# Reshaping a minibinder for a malic enzyme domain

A histidine stands at the start of a helix in the malic enzyme NAD-binding domain-containing protein of Aliarcobacter butzleri, offering a polar ring beside a stretch of mostly nonpolar side chains. This protein is the target, and the starting design is a 78-residue minibinder modelled against that surface.

Target sequence: MHDDQHGTAIITSAALMNASEMIDIKIEDMKIVVVGAGAAAIACSTMYKELGVKNLIMCDSKGVIHKGRTDLNKYKKEFITQTDITTMEEAFKDANMVLGLSKPGTFSQEHIKLMSEEPIVFTLANPTPELFPEEVFEVKPKAIVGTGRSDCPNQVNNVLGFPFIFRGALDVQARTK

Starting binder: PTRRMRVSRTYFKLLVLYALLHLEPELFEIYYRRFLRGLRDDDDYAFFDRDEEDRARDIAEDFYREQGEDVEFEVEDR

The two are predicted to dock like this:
Amino acid sequence: MHDDQHGTAIITSAALMNASEMIDIKIEDMKIVVVGAGAAAIACSTMYKELGVKNLIMCDSKGVIHKGRTDLNKYKKEFITQTDITTMEEAFKDANMVLGLSKPGTFSQEHIKLMSEEPIVFTLANPTPELFPEEVFEVKPKAIVGTGRSDCPNQVNNVLGFPFIFRGALDVQARTK
Amino acid sequence: PTRRMRVSRTYFKLLVLYALLHLEPELFEIYYRRFLRGLRDDDDYAFFDRDEEDRARDIAEDFYREQGEDVEFEVEDR
Repeated sequence: MHDDQHGTAIITSAALMNASEMIDIKIEDMKIVVVGAGAAAIACSTMYKELGVKNLIMCDSKGVIHKGRTDLNKYKKEFITQTDITTMEEAFKDANMVLGLSKPGTFSQEHIKLMSEEPIVFTLANPTPELFPEEVFEVKPKAIVGTGRSDCPNQVNNVLGFPFIFRGALDVQARTK
Repeated sequence: PTRRMRVSRTYFKLLVLYALLHLEPELFEIYYRRFLRGLRDDDDYAFFDRDEEDRARDIAEDFYREQGEDVEFEVEDR
């Protein structure tokens, strides 16, 4: 079974590796916020952990998946934050990356303002992204923004803001910047 | 003009997986699981052996050339 969740996982993992090189922060040191807790978010987050991500905060429709939550299924329990963070504002504070796999309105420009200076912002909700790239650039002009689904060649969006599917691969994974 | 790209072994495997997703969806699922197993077990050869790597490179380069990207991949030993 070839599923959109696995395609999303490989594409955003390539993007994560590219972004790590571009901003010169090791994957192990990146703070990543995942907004959404469906199949795609679980698949992406699982792969990120296997790639070495240690600081990942997942949010569902009720907010941050924190230690005080009592309503979690077994898949979400794997992503309970290791810290005392309980609010989305705390989650976004100095975050290097946000992966949006939810719907419009689940996070805002105010959340983006809290992120690092060169944040990676993937607003992958369909058909309408959580925020349009222009809205992100308005508050974080050095952001790297990707929107839409990138698991089909003729529907590939600018996941990294570059010209083809791993489009940043030609510019970033050349192993030096 | 052809661009030469040095890529890590992990990144190269992601490039191959993306090509398979579009060319051979049934094979994609097999190699996706091999990819995860290789990361989990720290086994660079779970995905394919060294002899398969050259053919995978050719397939990936042909796929990306069809997408308008004229690249040659140099896969790092790690």

Every structure here, and every gain, loss or lack of change, is computed rather than measured. Each trial makes swaps in the parent sequence, the best binder so far.

## Trial 1: R3E+R6H+L14Q

Binder R3 rests on target L170, R6 grazes target Q173, and L14 sits against target I10, S13 and A14. What does R3E+R6H+L14Q do?

Prediction: Modelled binding is greatly reduced, and no reliable pose emerges. A polar glutamine may suit the largely nonpolar patch poorly, though the other swaps could contribute. The parent sequence stays.

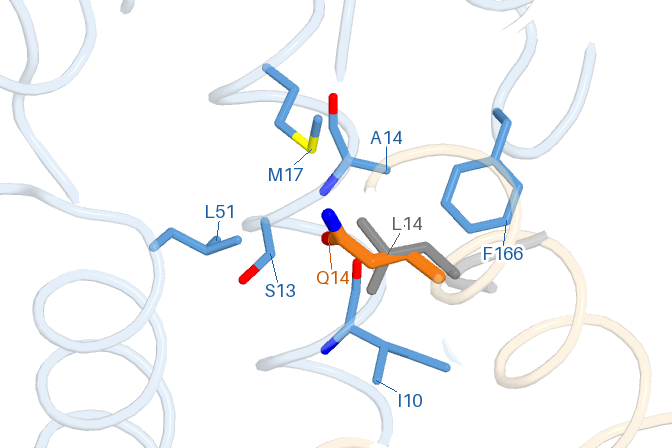
L14Q laid onto the earlier pose, with the old side chain gray, the new one orange, and target residues including I10, S13 and A14 blue. In every panel, a dashed line is a polar contact in that particular model; the description keeps to bonds found in a majority of the models.

## Trial 2: M5F+Y18E+Y32L

Binder M5 touches target A169, L170 and Q173; Y18 meets target I11, I165 and F166; Y32 covers target H6, I10 and M47. How does M5F+Y18E+Y32L fare?

Prediction: The variant is predicted to bind far worse and is dropped. Its placement is uncertain, but burying glutamate's charge among hydrophobic side chains is a plausible cost.

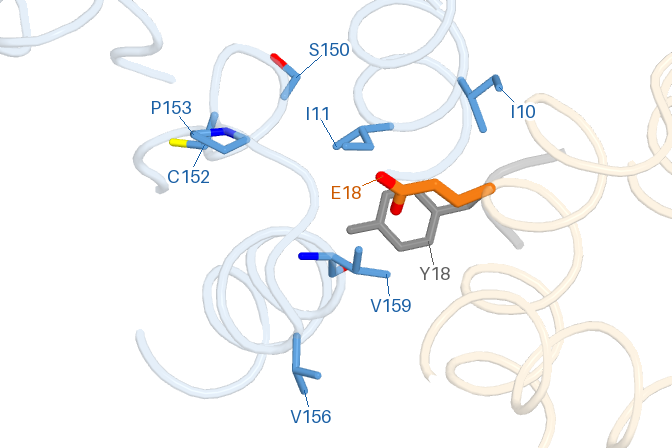
Y18E with target residues including I10, I11, V156 and V159.

## Trial 3: R3Q+L14Q+E29M

Binder R3 contacts target L170, and L14 contacts target I10, S13 and A14. Binder E29 touches target H2 and hydrogen-bonds to target H6. What follows from R3Q+L14Q+E29M?

Prediction: Predicted binding falls sharply, with no dependable pose, so the parent sequence stands. Both variants carrying L14Q behave this way, suggesting a need for a nonpolar side chain there, although both also lose R3.

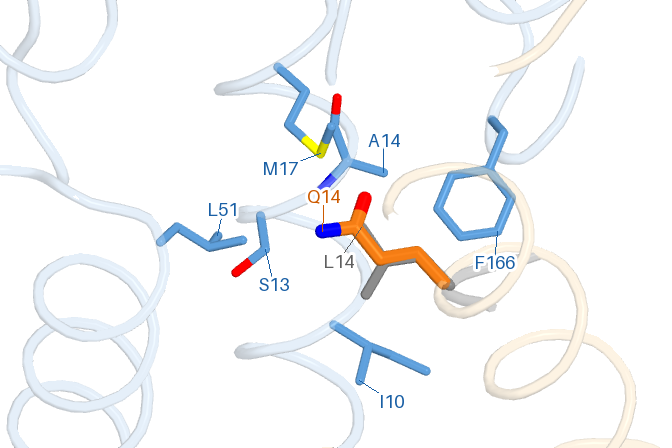
L14Q laid onto the earlier pose, near target I10, S13 and A14.

## Trial 4: E29L+F35M

Binder E29 hydrogen-bonds to target H6, while F35 lies on target M47. What happens with E29L+F35M?

Prediction: Predicted binding is reduced, and neither swap is kept. The binder shifts, L29 touches target M1, and M35 only brushes target M47 and E50. Leucine cannot supply the hydrogen bond, which may matter alongside the looser packing at position 35.

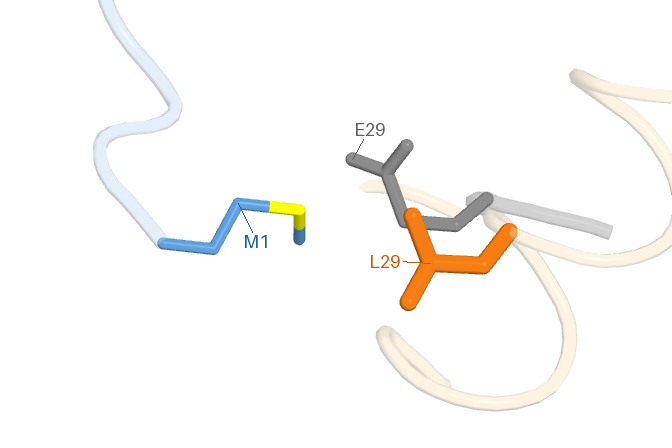
E29L beside target M1, with the old binder laid onto the new pose.

## Trial 5: R6K+L39E

Binder R6 just reaches target Q173, and L39 leans on target E50 and L51. Does R6K+L39E change anything?

Prediction: Predicted binding is essentially unchanged, and the parent sequence is retained. Neither new residue holds a steady contact. As the pose moves, binder F35 reaches target E50 and L36 reaches target T46, perhaps offsetting the lost packing.

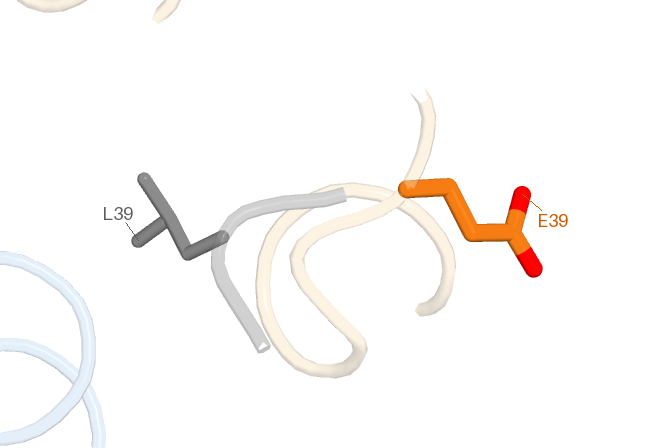
L39E with the old binder laid onto the new pose and no target residue close enough to draw.

## Trial 6: Y11L+L15F

In the binder's first helix, Y11 touches target A14, M17, N18, A169 and Q173, hydrogen-bonding to N18. Binder L15 skims target F166 and A169. What does Y11L+L15F bring?

Prediction: This design is predicted to bind worse and is set aside. Binder L11 keeps only target A14 and M17, F15 finds no lasting partner, and E29 loses its bond to target H6. Losing tyrosine's reach and hydroxyl is a likely contributor.

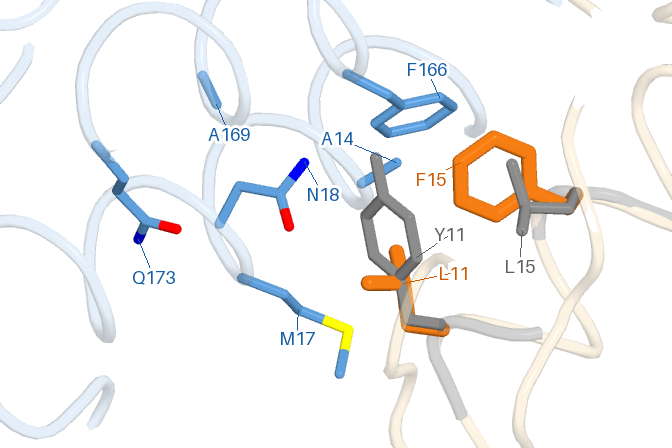
Y11L+L15F with target A14, M17, N18, F166, A169 and Q173.

## Trial 7: Y18F+L21N+Y64F

Binder Y18 nestles against target I11, I165 and F166, and L21 grazes target G7. From the binder's third helix, Y64 meets target F166. How does Y18F+L21N+Y64F compare?

Prediction: Predicted binding is improved, and this becomes the parent sequence. Binder F18 contacts target I10, I11 and F166, while N21 and F64 keep their predecessors' partners. Phenylalanine may suit this greasy surface because it keeps the ring without a hydroxyl to bury, but no swap can be credited alone.

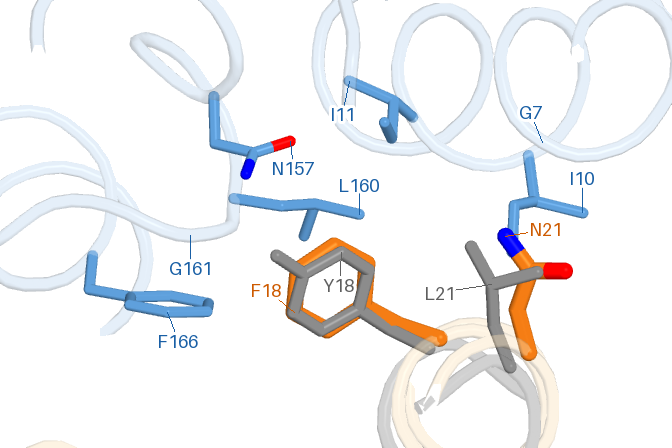
Y18F+L21N with target residues including G7, I10, I11 and F166.

## Trial 8: F28Q+F35V

In the binder's second helix, F28 presses on target H6 and I10, and F35 on target M47. What is the effect of F28Q+F35V?

Prediction: A large drop in predicted binding leaves the parent sequence in place. Binder Q28 touches target D4 and hydrogen-bonds to the backbone of target G7, while V35 still reaches target M47. The shifted binder loses the E29 bond to target H6. The new polar contacts apparently cannot replace the aromatic packing.

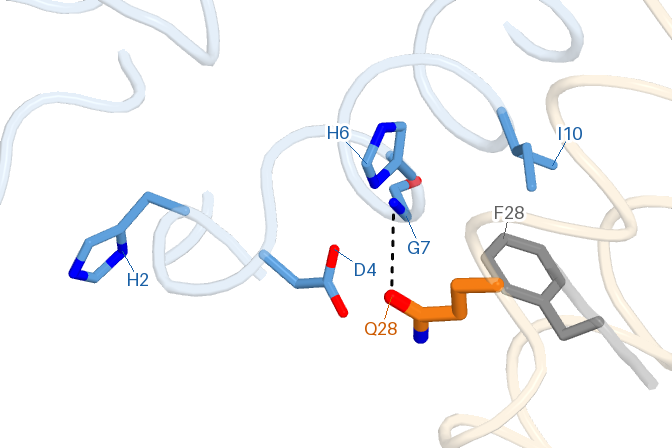
F28Q with target H2, D4, H6, G7 and I10.

## Trial 9: Y11R+L39R

Binder Y11 lies over target A14 and M17 and bonds to target N18; L39 touches target E50 and L51. How do the arginines of Y11R+L39R perform?

Prediction: The variant is predicted to bind much worse and is discarded. Binder R11 keeps the bond to target N18 and forms a salt bridge with target E21, while R39 makes a backbone hydrogen bond to target E50. However, the shifted pose puts binder R3 near the like-charged target R167 and pulls Y32 off target A9 and I10, which may outweigh the gains.

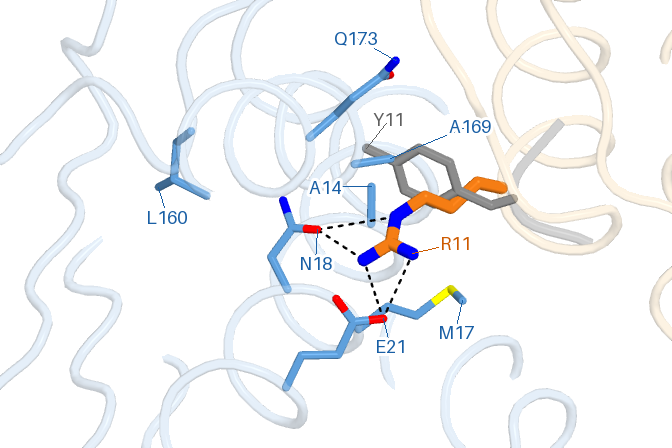
Y11R with target residues including M17, N18 and E21.

## Trial 10: L14Y+Y32L+E76I

Binder L14 fits against target I10, S13 and A14, and Y32 spans target H6, A9, I10 and M47. Binder E76, in a loop, has no regular partner. What comes of L14Y+Y32L+E76I?

Prediction: Computed binding is far weaker, with no convincing pose, and the swaps are dropped. Tyrosine may be too bulky at position 14, while leucine may leave a gap at 32.

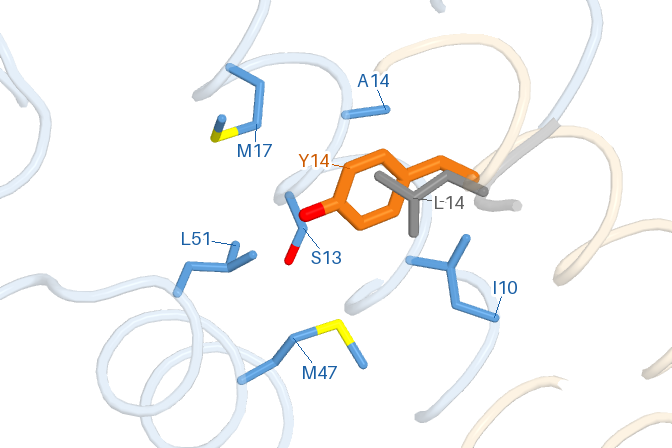
L14Y with target I10, S13, A14, M17, M47 and L51.

## Trial 11: M5A+R40D

On the binder's first strand, M5 touches target L170. Binder R40 forms a salt bridge with target E50. Where does M5A+R40D lead?

Prediction: Predicted binding is strongly reduced, so the parent sequence holds. Binder A5 scarcely reaches target L170, and D40 has no steady contact. Shortening the methionine probably costs packing, and aspartate may be repelled by target E50.

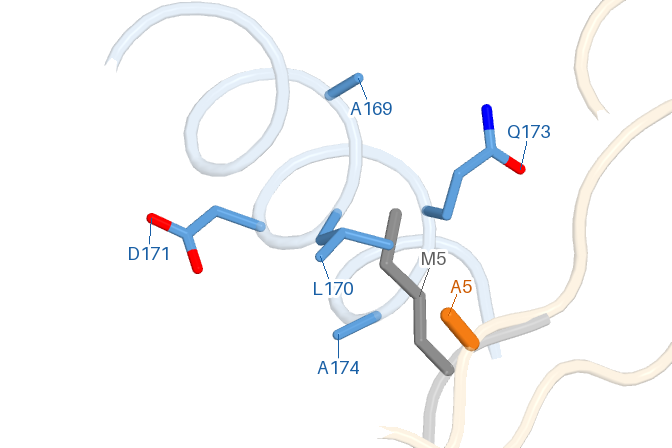
M5A with target residues including A169, L170 and Q173.

## Trial 12: L36M+E69Q

Binder L36 sits on target M47 and E50, while the binder's loop residue E69 meets target F166. What does L36M+E69Q do?

Prediction: The design is predicted to bind better and becomes the parent sequence. In a shifted pose, binder M36 adds target T46, Q69 rests on target L160, and Y11 hydrogen-bonds to the backbone of target V159. Methionine's reach and the removal of a charge beside nonpolar residues may both help. The gain comes even though binder R40 loses its salt bridge.

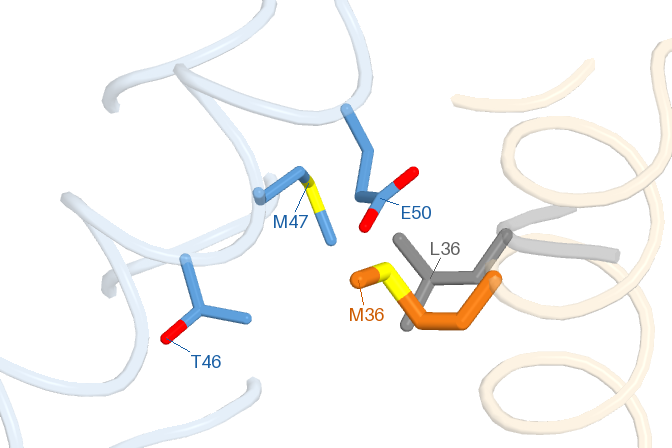
L36M with target T46, M47 and E50.

## Trial 13: Y11W+Y32T+E76W

Binder Y11 now bonds to target N18 and V159, Y32 covers target H6, I10 and M47, and E76 has no steady contact. How does Y11W+Y32T+E76W fare?

Prediction: Predicted binding is greatly reduced, and nothing carries forward. Binder W11 keeps the bond to target N18 but not to V159, while T32 and W76 hold no stable contacts. Threonine is probably too short to replace the ring at 32, though its effect is not isolated.

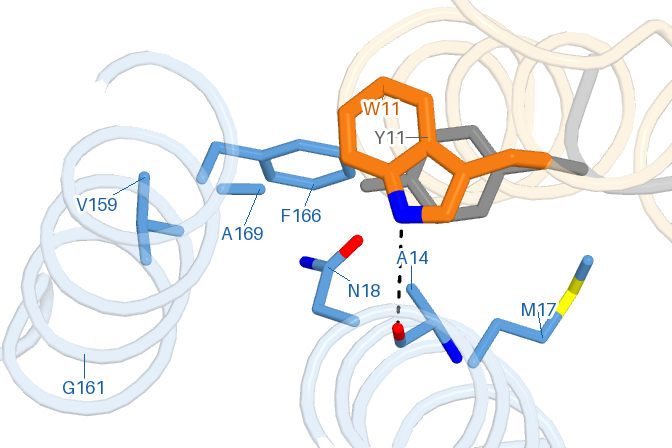
Y11W with target residues including A14, M17, N18 and V159.

## Trial 14: R40K+F73K

Binder R40 touches target E50, and F73, on the binder's second strand, touches target L160. What happens with R40K+F73K?

Prediction: The variant is predicted to bind far worse and is not kept. Binder K40 still meets target E50, but K73 leaves target L160 and Y11 loses its bond to target V159. Trading a hydrophobic ring for a charge seems the likelier cause.

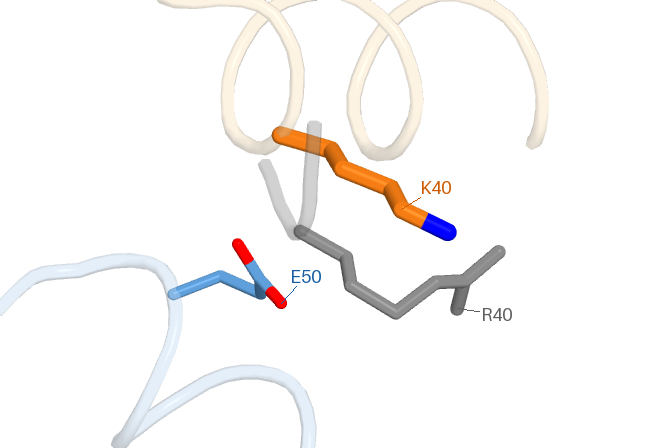
R40K beside target E50.

## Trial 15: E29M+Y32L

Binder E29 hydrogen-bonds to target H6, and Y32 lies against target H6, I10 and M47. What follows from E29M+Y32L?

Prediction: Predicted binding is reduced, so the parent sequence remains. Both new side chains touch target H6, but the hydrogen bond is gone and L32 misses target I10 and M47. Nonpolar contact with the histidine alone appears a poor substitute.

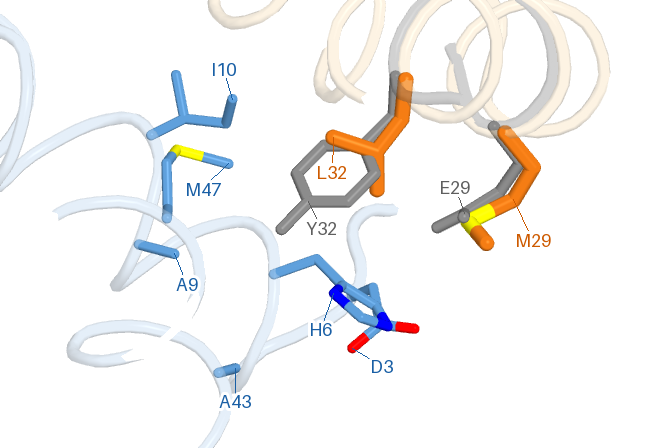
E29M+Y32L with target residues including H6, I10 and M47.

## Trial 16: F28W+L39A

Binder F28 contacts target H6 and I10, and L39 contacts target E50 and L51. How does F28W+L39A compare?

Prediction: Modelled binding drops steeply, and the swaps are discarded. Binder W28 meets target H2 and H6 but leaves I10, while A39 touches target E50 and makes a backbone hydrogen bond to it. Binder Y11 and E29 lose their bonds to target V159 and H6, respectively. Since trial 5 tolerates losing L39, the larger ring may be what displaces the binder.

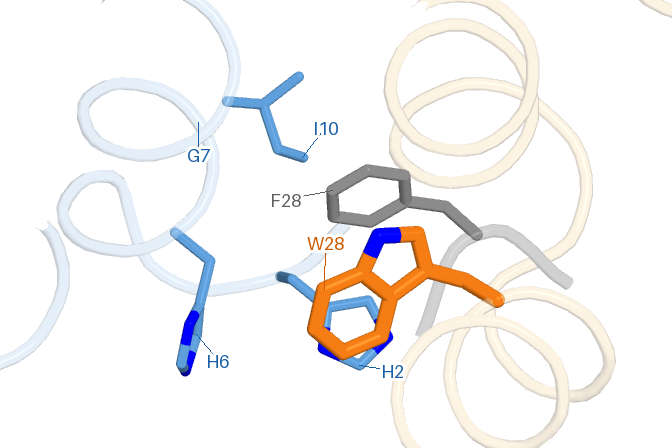
F28W with target H2, H6, G7 and I10.

## Trial 17: R6V+L15H

Binder R6 has no consistent partner, while L15 rests on target V159. What is the effect of R6V+L15H?

Prediction: This variant is predicted to bind worse, and the parent sequence stays. Binder V6 remains unengaged, H15 only brushes target F162 and P163, and Y11 loses its bond to target V159. The more polar histidine may fit that valine less well than leucine does.

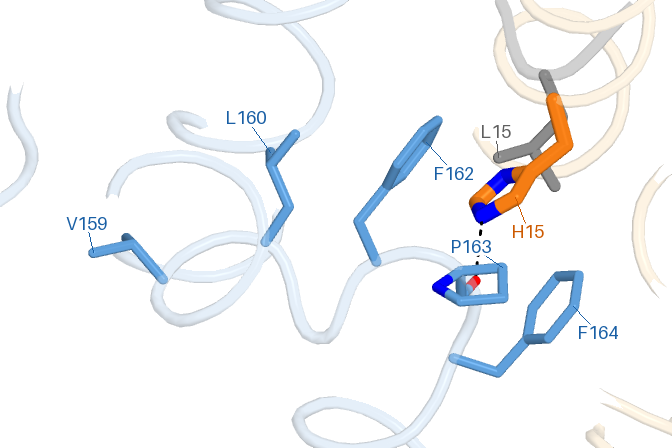
L15H with target V159, L160, F162, P163 and F164.

## The resulting design

The best design overall comes from trial 12 and carries Y18F+L21N+L36M+Y64F+E69Q. It is predicted to bind far better than the start, with a confidently modelled interface.

Final binder: PTRRMRVSRTYFKLLVLFALNHLEPELFEIYYRRFMRGLRDDDDYAFFDRDEEDRARDIAEDFFREQGQDVEFEVEDR

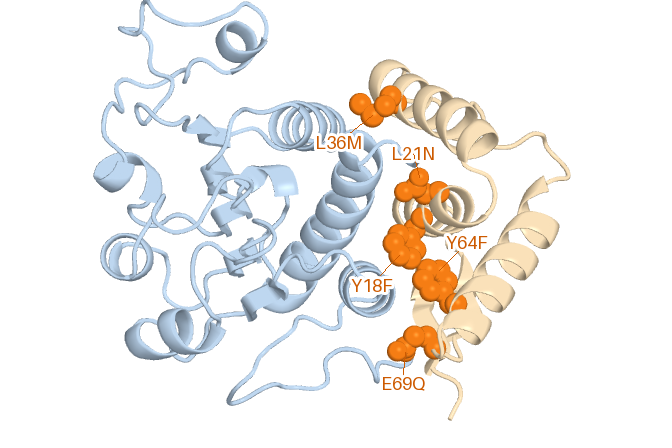
The final complex, with the target pale blue, the binder pale orange, and side chains that differ from the start as orange spheres.

## What this target wants

The predictions favor a hydrophobic center on the binder's first helix: leucine at 14 against target I10, S13 and A14, leucine at 15 on target V159, and phenylalanine at 18 over target I10, I11, V156 and V159. On the second helix, they favor aromatic F28 and Y32 around target H6 and I10, with F35 and M36 on target M47. Binder F64, uncharged Q69 and F73 gather around target L160.

Hydrogen bonds flank this center, from binder Y11 to target N18 and the V159 backbone, and from binder E29 to target H6. Binder positions 6 and 39 look more forgiving, at least toward lysine and glutamate, respectively.

Because swaps always come in groups, each preference is an inference. Taken together, the predictions argue against putting polar or charged side chains on the nonpolar patches, enlarging positions 14 or 28, removing the rings at 11, 32 or 35, and placing an acid at 40 opposite target E50.